# Editing a minibinder against a Slackia antidote protein

Target, a putative addiction module antidote protein from Slackia (possibly one domain of it): MRTKFTSWDIQEYLKTEEDIADYLNAAIEENDPEFLQVALGDIARARGMMELSRQTGLSREHLYRALSKDGNPRIKTVEKILDALGVEMVFRKKSPKGKSADSVM

Starting binder, 72 residues: PSRYERAFMRFVWLSLERKSGRPISEEEFQEAAEAYYDGIISAEELAARLLRLSGSEELAEEALRELAKLAQ

Structure prediction before any mutation:
Amino acid sequence: MRTKFTSWDIQEYLKTEEDIADYLNAAIEENDPEFLQVALGDIARARGMMELSRQTGLSREHLYRALSKDGNPRIKTVEKILDALGVEMVFRKKSPKGKSADSVM
Amino acid sequence: PSRYERAFMRFVWLSLERKSGRPISEEEFQEAAEAYYDGIISAEELAARLLRLSGSEELAEEALRELAKLAQ
């Protein structure tokens, strides 16, 4: 029986701010808001909830609730977590599928 | 593959691109990884493709080790 890749497996790869950003950018491409929240939870557990609580000023209980599979964190809460993780949200125009390399005509 | 597995593959691609300092086609990376998982190419051939994409034997070997986790 093959061992299934799980959330515990990903945590060993989330050591630096750069790794965290890479994972969030990878997760968002699933176009699944629930999965983005799961990915934030994976990162929070890799950092440690006590340390994240200290850095955000949010209680550990608040973090556990916000980052649970059933959580629905406010955007302000997400921003506090991202700031503590050393990453920021950046927006750009949505690209059409099958992006053309020939954009200069 | 699960959403975790797809996201991890994309994470490995993004990490390889960032560390190598050169653009790496997601499509070419994905094709190589999938061929490896389907048993079409060997780990040695995957490493060679990753080396061509990244320009670094060290980074290619690291990415191979990471991708191999999904094959277990």
């Amino acid at each position: 029986m093959r061992t299934k890749f799980t959330s515990w497996d990903i945590q060993e790869y989330l050591k630096t701010e750069e790794d965290i950003a890479d994972y969030l950018n990878a997760a968002i491409e699933e176009n699944d808001p629930e999965f983005l929240q799961v990915a934030l939870g994976d990162i929070a557990r890799a950092r440690g909830m006590m340390e994240l609580s200290r850095q955000t000023g949010l209680s550990r209980e608040h973090l556990y609730r916000a980052l649970s599979k059933d959580g629905n964190p406010r955007i302000k809460t997400v921003e506090k977590i991202l700031d503590a993780l050393g990453v920021e949200m950046v927006f750009r125009k949505k690209s059409p599928k099958g992006k053309s390399a020939d954009s200069v005509m | 593959p699960s959403r975790y597995e797809r996201a991890f593959m994309r994470f490995v691609w993004l990490s390889l691109e960032r560390k190598s300092g050169r653009p790496i086609s997601e499509e070419e990376f994905q094709e190589a990884a999938e061929a490896y998982y389907d048993g079409i190419i060997s780990a040695e051939e995957l490493a060679a493709r990753l080396l061509r994409l990244s320009g670094s034997e060290e980074l290619a070997e690291e990415a191979l080790r990471e991708l191999a986790k999904l094959a277990q």

The site combined a hydrophobic patch on the target (F5, I10, Y13, Y23, F35) with an acidic stretch (D19, D22, E30, D32, E34). The binder's first helix met the patch with Y4, F8 and F11 and the acids with R3, R6, R10 and R18, while its fourth helix reached target F5 and Y13.

All structures and binding effects here were predicted from computer-generated interfaces, not measured. Each mutant was made from, and compared with, the best design so far, called the parent. Edited positions always belong to the binder.

## 1. Positions 5, 6 and 10

The edits were E to N at position 5, R to K at position 6 and R to Y at position 10. E5 had grazed target F5. Both arginines had formed salt bridges with target E30, and R10 also contacted A26 and E29.

In the model, the combination appeared highly detrimental to binding. No reliable pose emerged, so the new contacts were unknown. Disturbing both partners of target E30 was a plausible cause.

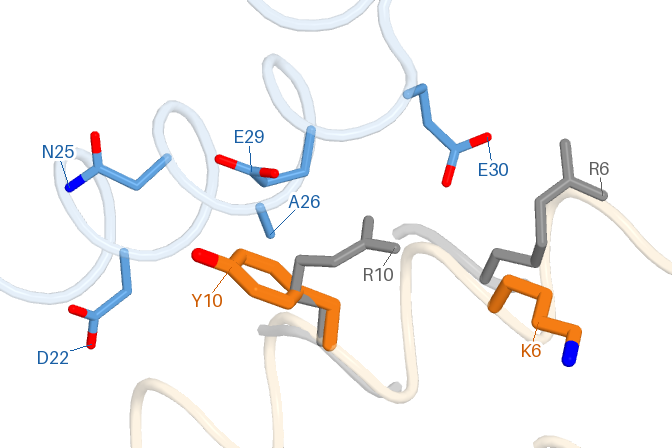
R to Y at position 10 and R to K at position 6, laid onto the parent's pose near target A26, E29 and E30, with old side chains gray, new ones orange and target residues blue. In every panel, a dashed line is a polar contact in that particular model; only those that persist from model to model count as bonds in the text.

## 2. Positions 30 and 69

This mutant carried Q to L at position 30 and K to R at position 69. Q30 had no lasting target contact, and K69 only brushed target F5, E12 and Y13.

Predicted binding was stronger than the parent's, and both edits were kept. R69 packed against target F5, bridged to D9 and E12, and hydrogen-bonded to Y13, while L30 stayed off the interface. Arginine's broad, charged tip probably suited this acidic and aromatic corner, though neither edit was tested alone.

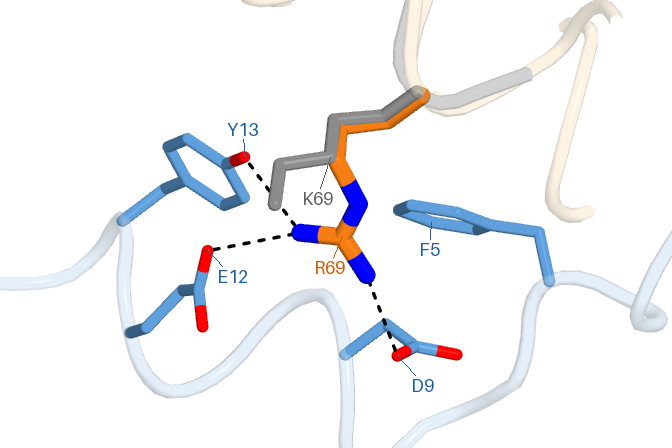
K to R at position 69, with target F5, D9, E12 and Y13.

## 3. Positions 6 and 14

The edits were R to Y at position 6 and L to M at position 14. R6 had paired with target E30, and L14 lay against target D22, N25 and A26.

Together they were predicted to impair binding severely. M14 kept leucine's contacts, but Y6 hardly reached target E30, and binder R3 lost its packing there. The missing salt bridge was the visible suspect, although methionine could have contributed.

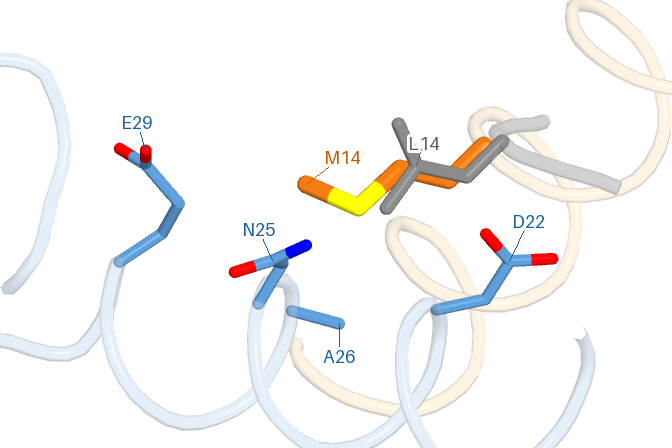
L to M at position 14, with target D22, N25, A26 and E29.

## 4. Position 66

The edit was E to M at position 66, where glutamate had rested against target Y13.

Compared with the parent, the mutant showed a gain in predicted affinity, and the edit was carried forward. M66 also lay on target Y13, and binder F11 gained contact with target I10. A flexible, nonpolar chain likely suited the ring better, and it removed a negative charge facing an acidic target.

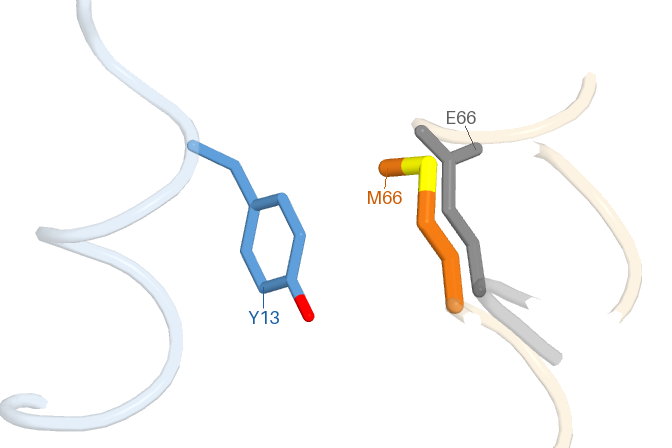
E to M at position 66, with target Y13.

## 5. Positions 4, 16 and 26

This mutant combined Y to F at position 4, L to V at position 16 and E to K at position 26. Y4 had packed against target F5, T6, S7, F35 and V38. The other two had no persistent target contact.

The binder ended up binding better in the model, and all three edits stayed. F4 traded target V38 for I10, K26 formed a salt bridge with target E29, and V16 remained uninvolved. Binder R10 also bridged to E29. Better hydrophobic fit and the charge reversal could each have helped.

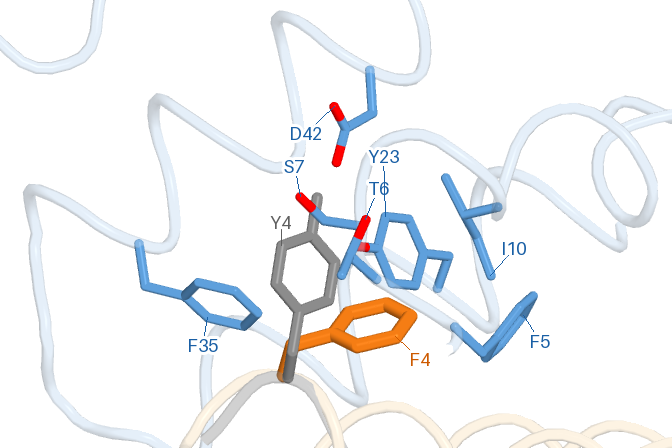
Y to F at position 4, with target F5, T6, S7, I10 and F35.

## 6. Position 10

The edit was R to Q at position 10. Arginine had bridged to target E29 and E30 and hydrogen-bonded to the backbone of A26.

Judged against the parent, glutamine conferred diminished predicted binding. It still packed on target A26 and E29 and hydrogen-bonded to E30, but the salt bridges and backbone bond were gone. A neutral amide was apparently a poor substitute for a positive charge between these glutamates.

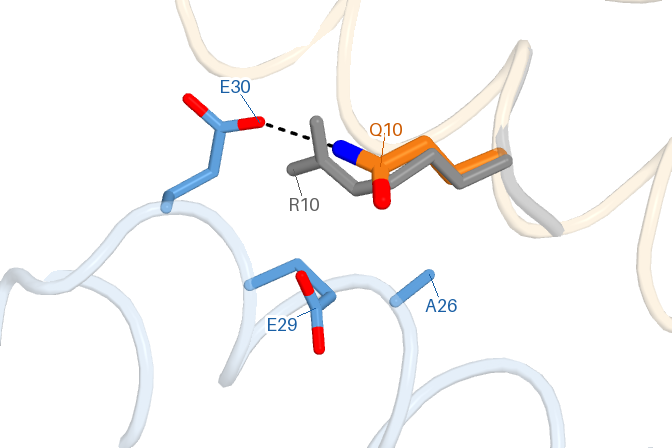
R to Q at position 10, with target A26, E29 and E30.

## 7. Positions 8 and 72

The edits were F to I at position 8 and Q to R at position 72. F8 had nestled against target F5, I10 and Y13, while Q72 grazed target K4.

The pair appeared detrimental to modelled binding. I8 touched target W8 instead, R72 found no steady partner, and binder F4 lost target F5, T6 and S7. The smaller, branched isoleucine probably failed to support the packing around the target's N-terminal segment.

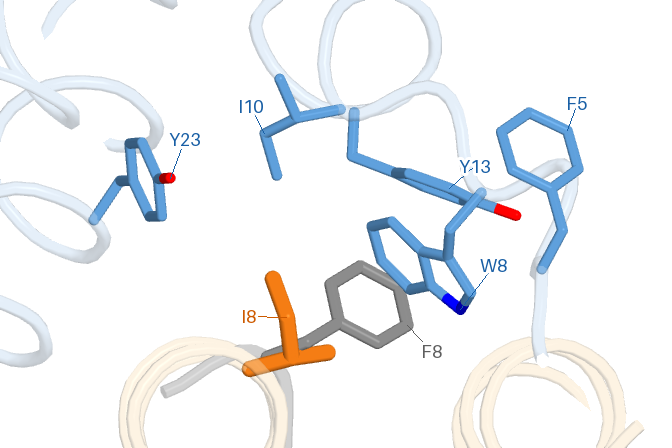
F to I at position 8, with target F5, W8, I10 and Y13.

## 8. Position 6

Here R to Y at position 6 was tried alone, replacing a salt-bridge partner of target E30.

Computed binding was weaker than the parent's. Y6 left E30 for M105 at the target's C-terminus, and binder R3 lost its bridge to target E34. This supported a role for charge at position 6. The drop was smaller than in mutant 3, but the parents differed, so the gap could not be assigned to M14.

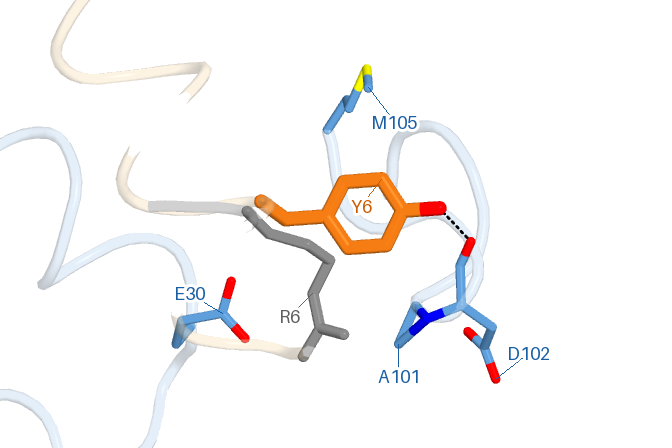
R to Y at position 6, with target E30, A101, D102 and M105.

## 9. Positions 8, 10 and 18

The edits were F to W at position 8, R to N at position 10 and R to N at position 18. F8 had sat on the hydrophobic patch. R10 had bridged to target E29 and E30, and R18 to D19 and D22.

These changes were predicted to impair binding greatly, and the model found no trustworthy pose. Losing two positive charges while enlarging a packed ring may have been too disruptive, but the effects could not be separated.

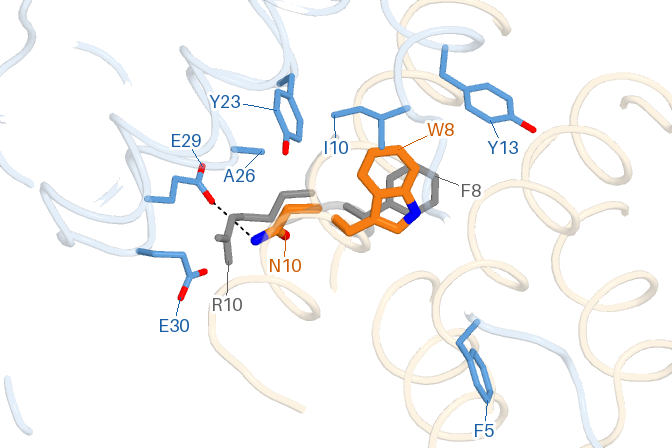
R to N at position 10 and F to W at position 8, with target F5, I10, Y13, E29 and E30.

## 10. Positions 4, 8 and 10

This mutant carried F to S at position 4, F to K at position 8 and R to I at position 10. Both rings had packed on target F5 and I10, and R10 had paired with E29 and E30.

It showed a large loss of predicted affinity. The pose shifted: S4 made no steady contact, K8 lay against target W8, and I10 of the binder touched target A26, E30 and F35. Hydrophobic and charged anchors had gone together, which probably let the helix slide.

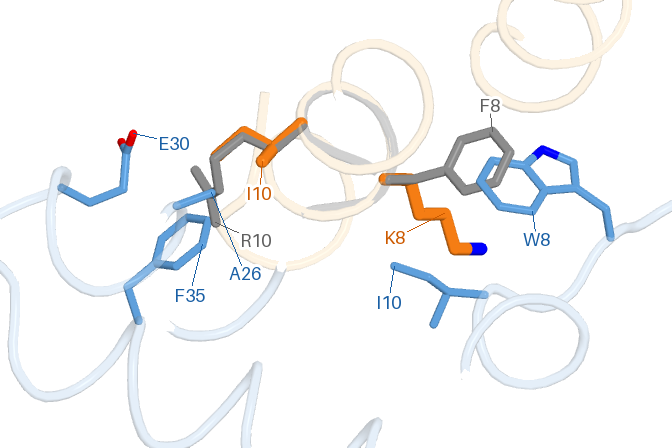
R to I at position 10 and F to K at position 8, with the old binder laid onto the new pose near target W8, I10, A26, E30 and F35.

## 11. Positions 3 and 11

The edits were R to K at position 3 and F to W at position 11. R3 had bridged to target D32 and E34, and F11 packed among target I10, Y13, L14, D19, D22 and Y23.

The binder ended up binding worse in the prediction. K3 kept the D32 bridge but lost E34. W11 retained most contacts and hydrogen-bonded to the backbone of target D19, yet binder F8 lost target Y13. The larger ring may have crowded its neighbor.

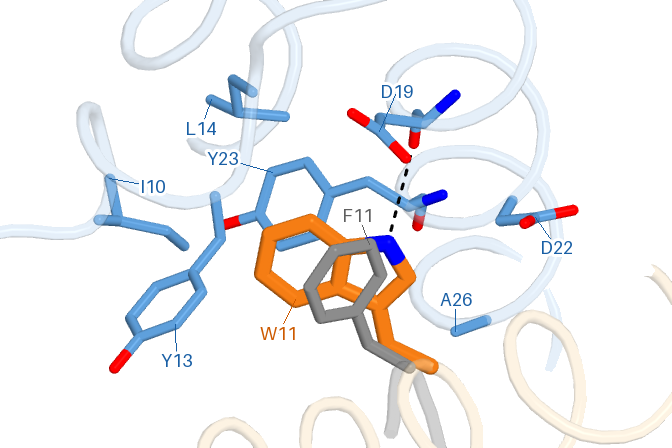
F to W at position 11, with target I10, Y13, L14, D19, D22 and Y23.

## 12. Position 3

The edit was R to M at position 3. Besides bridging to target D32 and E34, arginine had packed on E30 and F35.

It conferred no real change in predicted binding, and the parent was retained. M3 lay against target E30 and D32 without any salt bridge. Those bridges apparently added little net benefit, which made W11 the likelier problem in mutant 11.

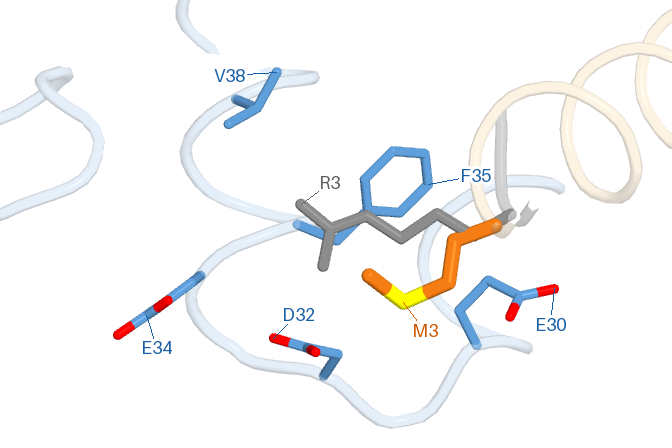
R to M at position 3, with target E30, D32, E34 and F35.

## 13. Positions 4 and 26

The edits were F to Q at position 4 and K to A at position 26. F4 had touched target F5, T6, S7, I10 and F35, and K26 had paired with target E29.

In the model, the pair appeared detrimental to binding. Q4 kept only target F35, binder A26 touched nothing steadily, and binder F8 lost target F5. New packing on target W8 evidently did not compensate. Either the lost ring or the lost charge could have been responsible.

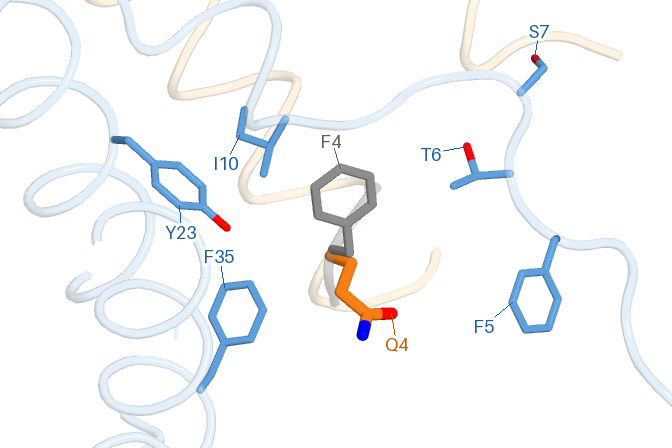
F to Q at position 4, with target F5, T6, S7, I10 and F35.

## 14. Position 10

R to I at position 10 was now tried alone, at the residue that bridged target E29 and E30.

Against the parent, predicted binding was weaker. Isoleucine still packed on target A26, E29 and E30 but made no polar bonds. Together with the glutamine result, this suggested that filling the space was not enough without arginine's charged tip.

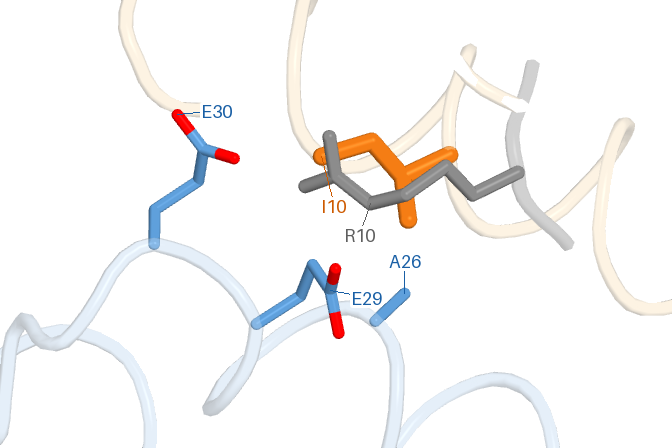
R to I at position 10, with target A26, E29 and E30.

## 15. Positions 4 and 66

This mutant had F to Y at position 4 and M to A at position 66. F4's partners had included target F5 and I10, and M66 had rested on target Y13.

The edits were predicted to impair binding. Y4 hydrogen-bonded to target D42 and the S7 backbone and touched V38, but left F5 and I10. Binder A66 still reached target Y13, presumably covering less of it. The new hydrogen bonds apparently did not offset the packing lost at one or both positions.

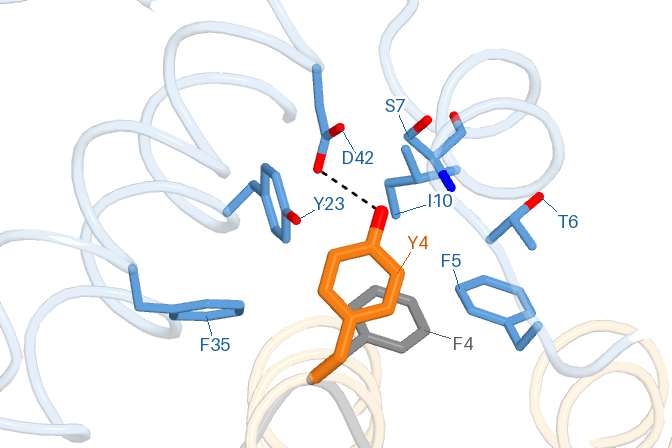
F to Y at position 4, with target F5, S7, I10, F35 and D42.

## 16. Position 15

The edit was S to Q at position 15, where serine had only just reached target D22.

The mutant showed essentially no change in computed affinity and was not kept. Q15 hydrogen-bonded to target D19 and D22, while binder F11 lost contact with D19. The new bonds may simply have replaced ones those acids made with water.

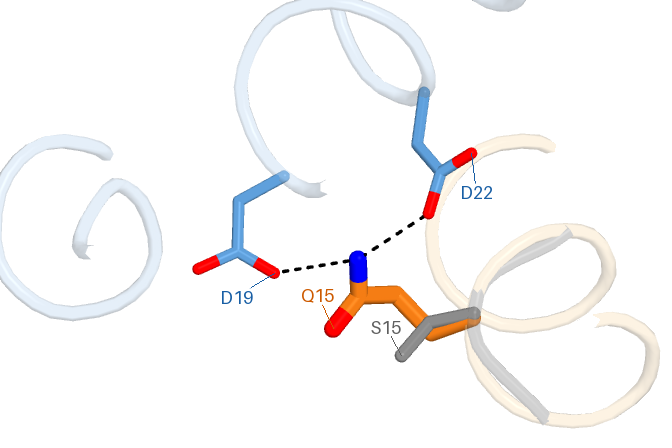
S to Q at position 15, with target D19 and D22.

## 17. Position 66

The edit was M to I at position 66, the residue lying on target Y13.

The binder ended up with worse predicted binding. I66 still touched Y13, but binder F11 lost target I10, and binder R3 and R6 each lost an interaction with the acidic stretch. Hydrophobicity alone seemed insufficient, and the stiffer, branched chain may have altered how the binder sat.

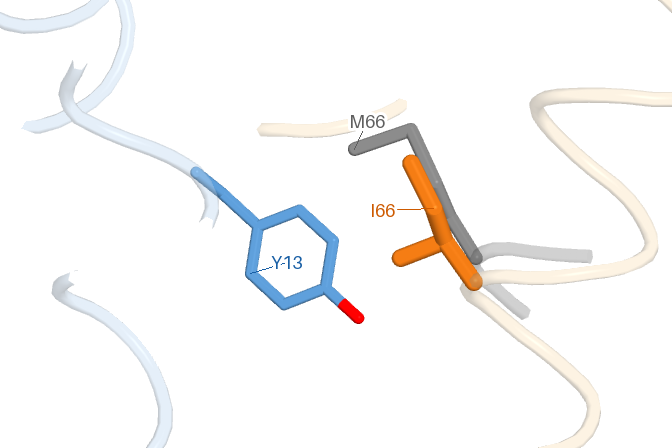
M to I at position 66, with target Y13.

## What this target wants

The best design was mutant 5, predicted to bind far better than the start and with a confidently modelled interface. It carried F4, V16, K26, L30, M66 and R69.

Final binder: PSRFERAFMRFVWLSVERKSGRPISKEEFLEAAEAYYDGIISAEELAARLLRLSGSEELAEEALRMLARLAQ

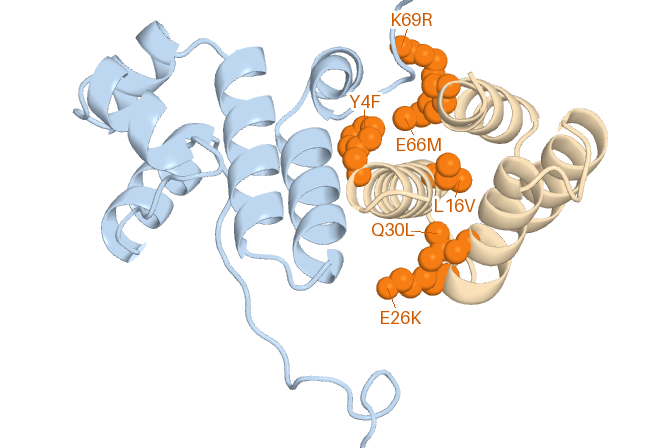
The final complex, with the target pale blue, the binder pale orange and side chains that differ from the start as orange spheres.

The predictions favored phenylalanine at binder positions 4, 8 and 11, covering target F5, I10, Y13, Y23 and F35. Mutants with smaller, more polar or bulkier residues there fared worse, though each carried other edits too. Against target Y13, they favored methionine at position 66 over glutamate or isoleucine.

On the acidic side, the clearest preferences were for arginine at binder positions 6 and 10, facing target E30 and E29. Binder R18, K26 and R69 also paired with target acids, but their contributions were never isolated. Position 3 tolerated methionine, and extra hydrogen bonds from position 15 brought no gain.

Overall, the predictions favored keeping the aromatic cluster intact, avoiding neutral residues at positions 6 and 10, and not trading hydrophobic packing for new hydrogen bonds.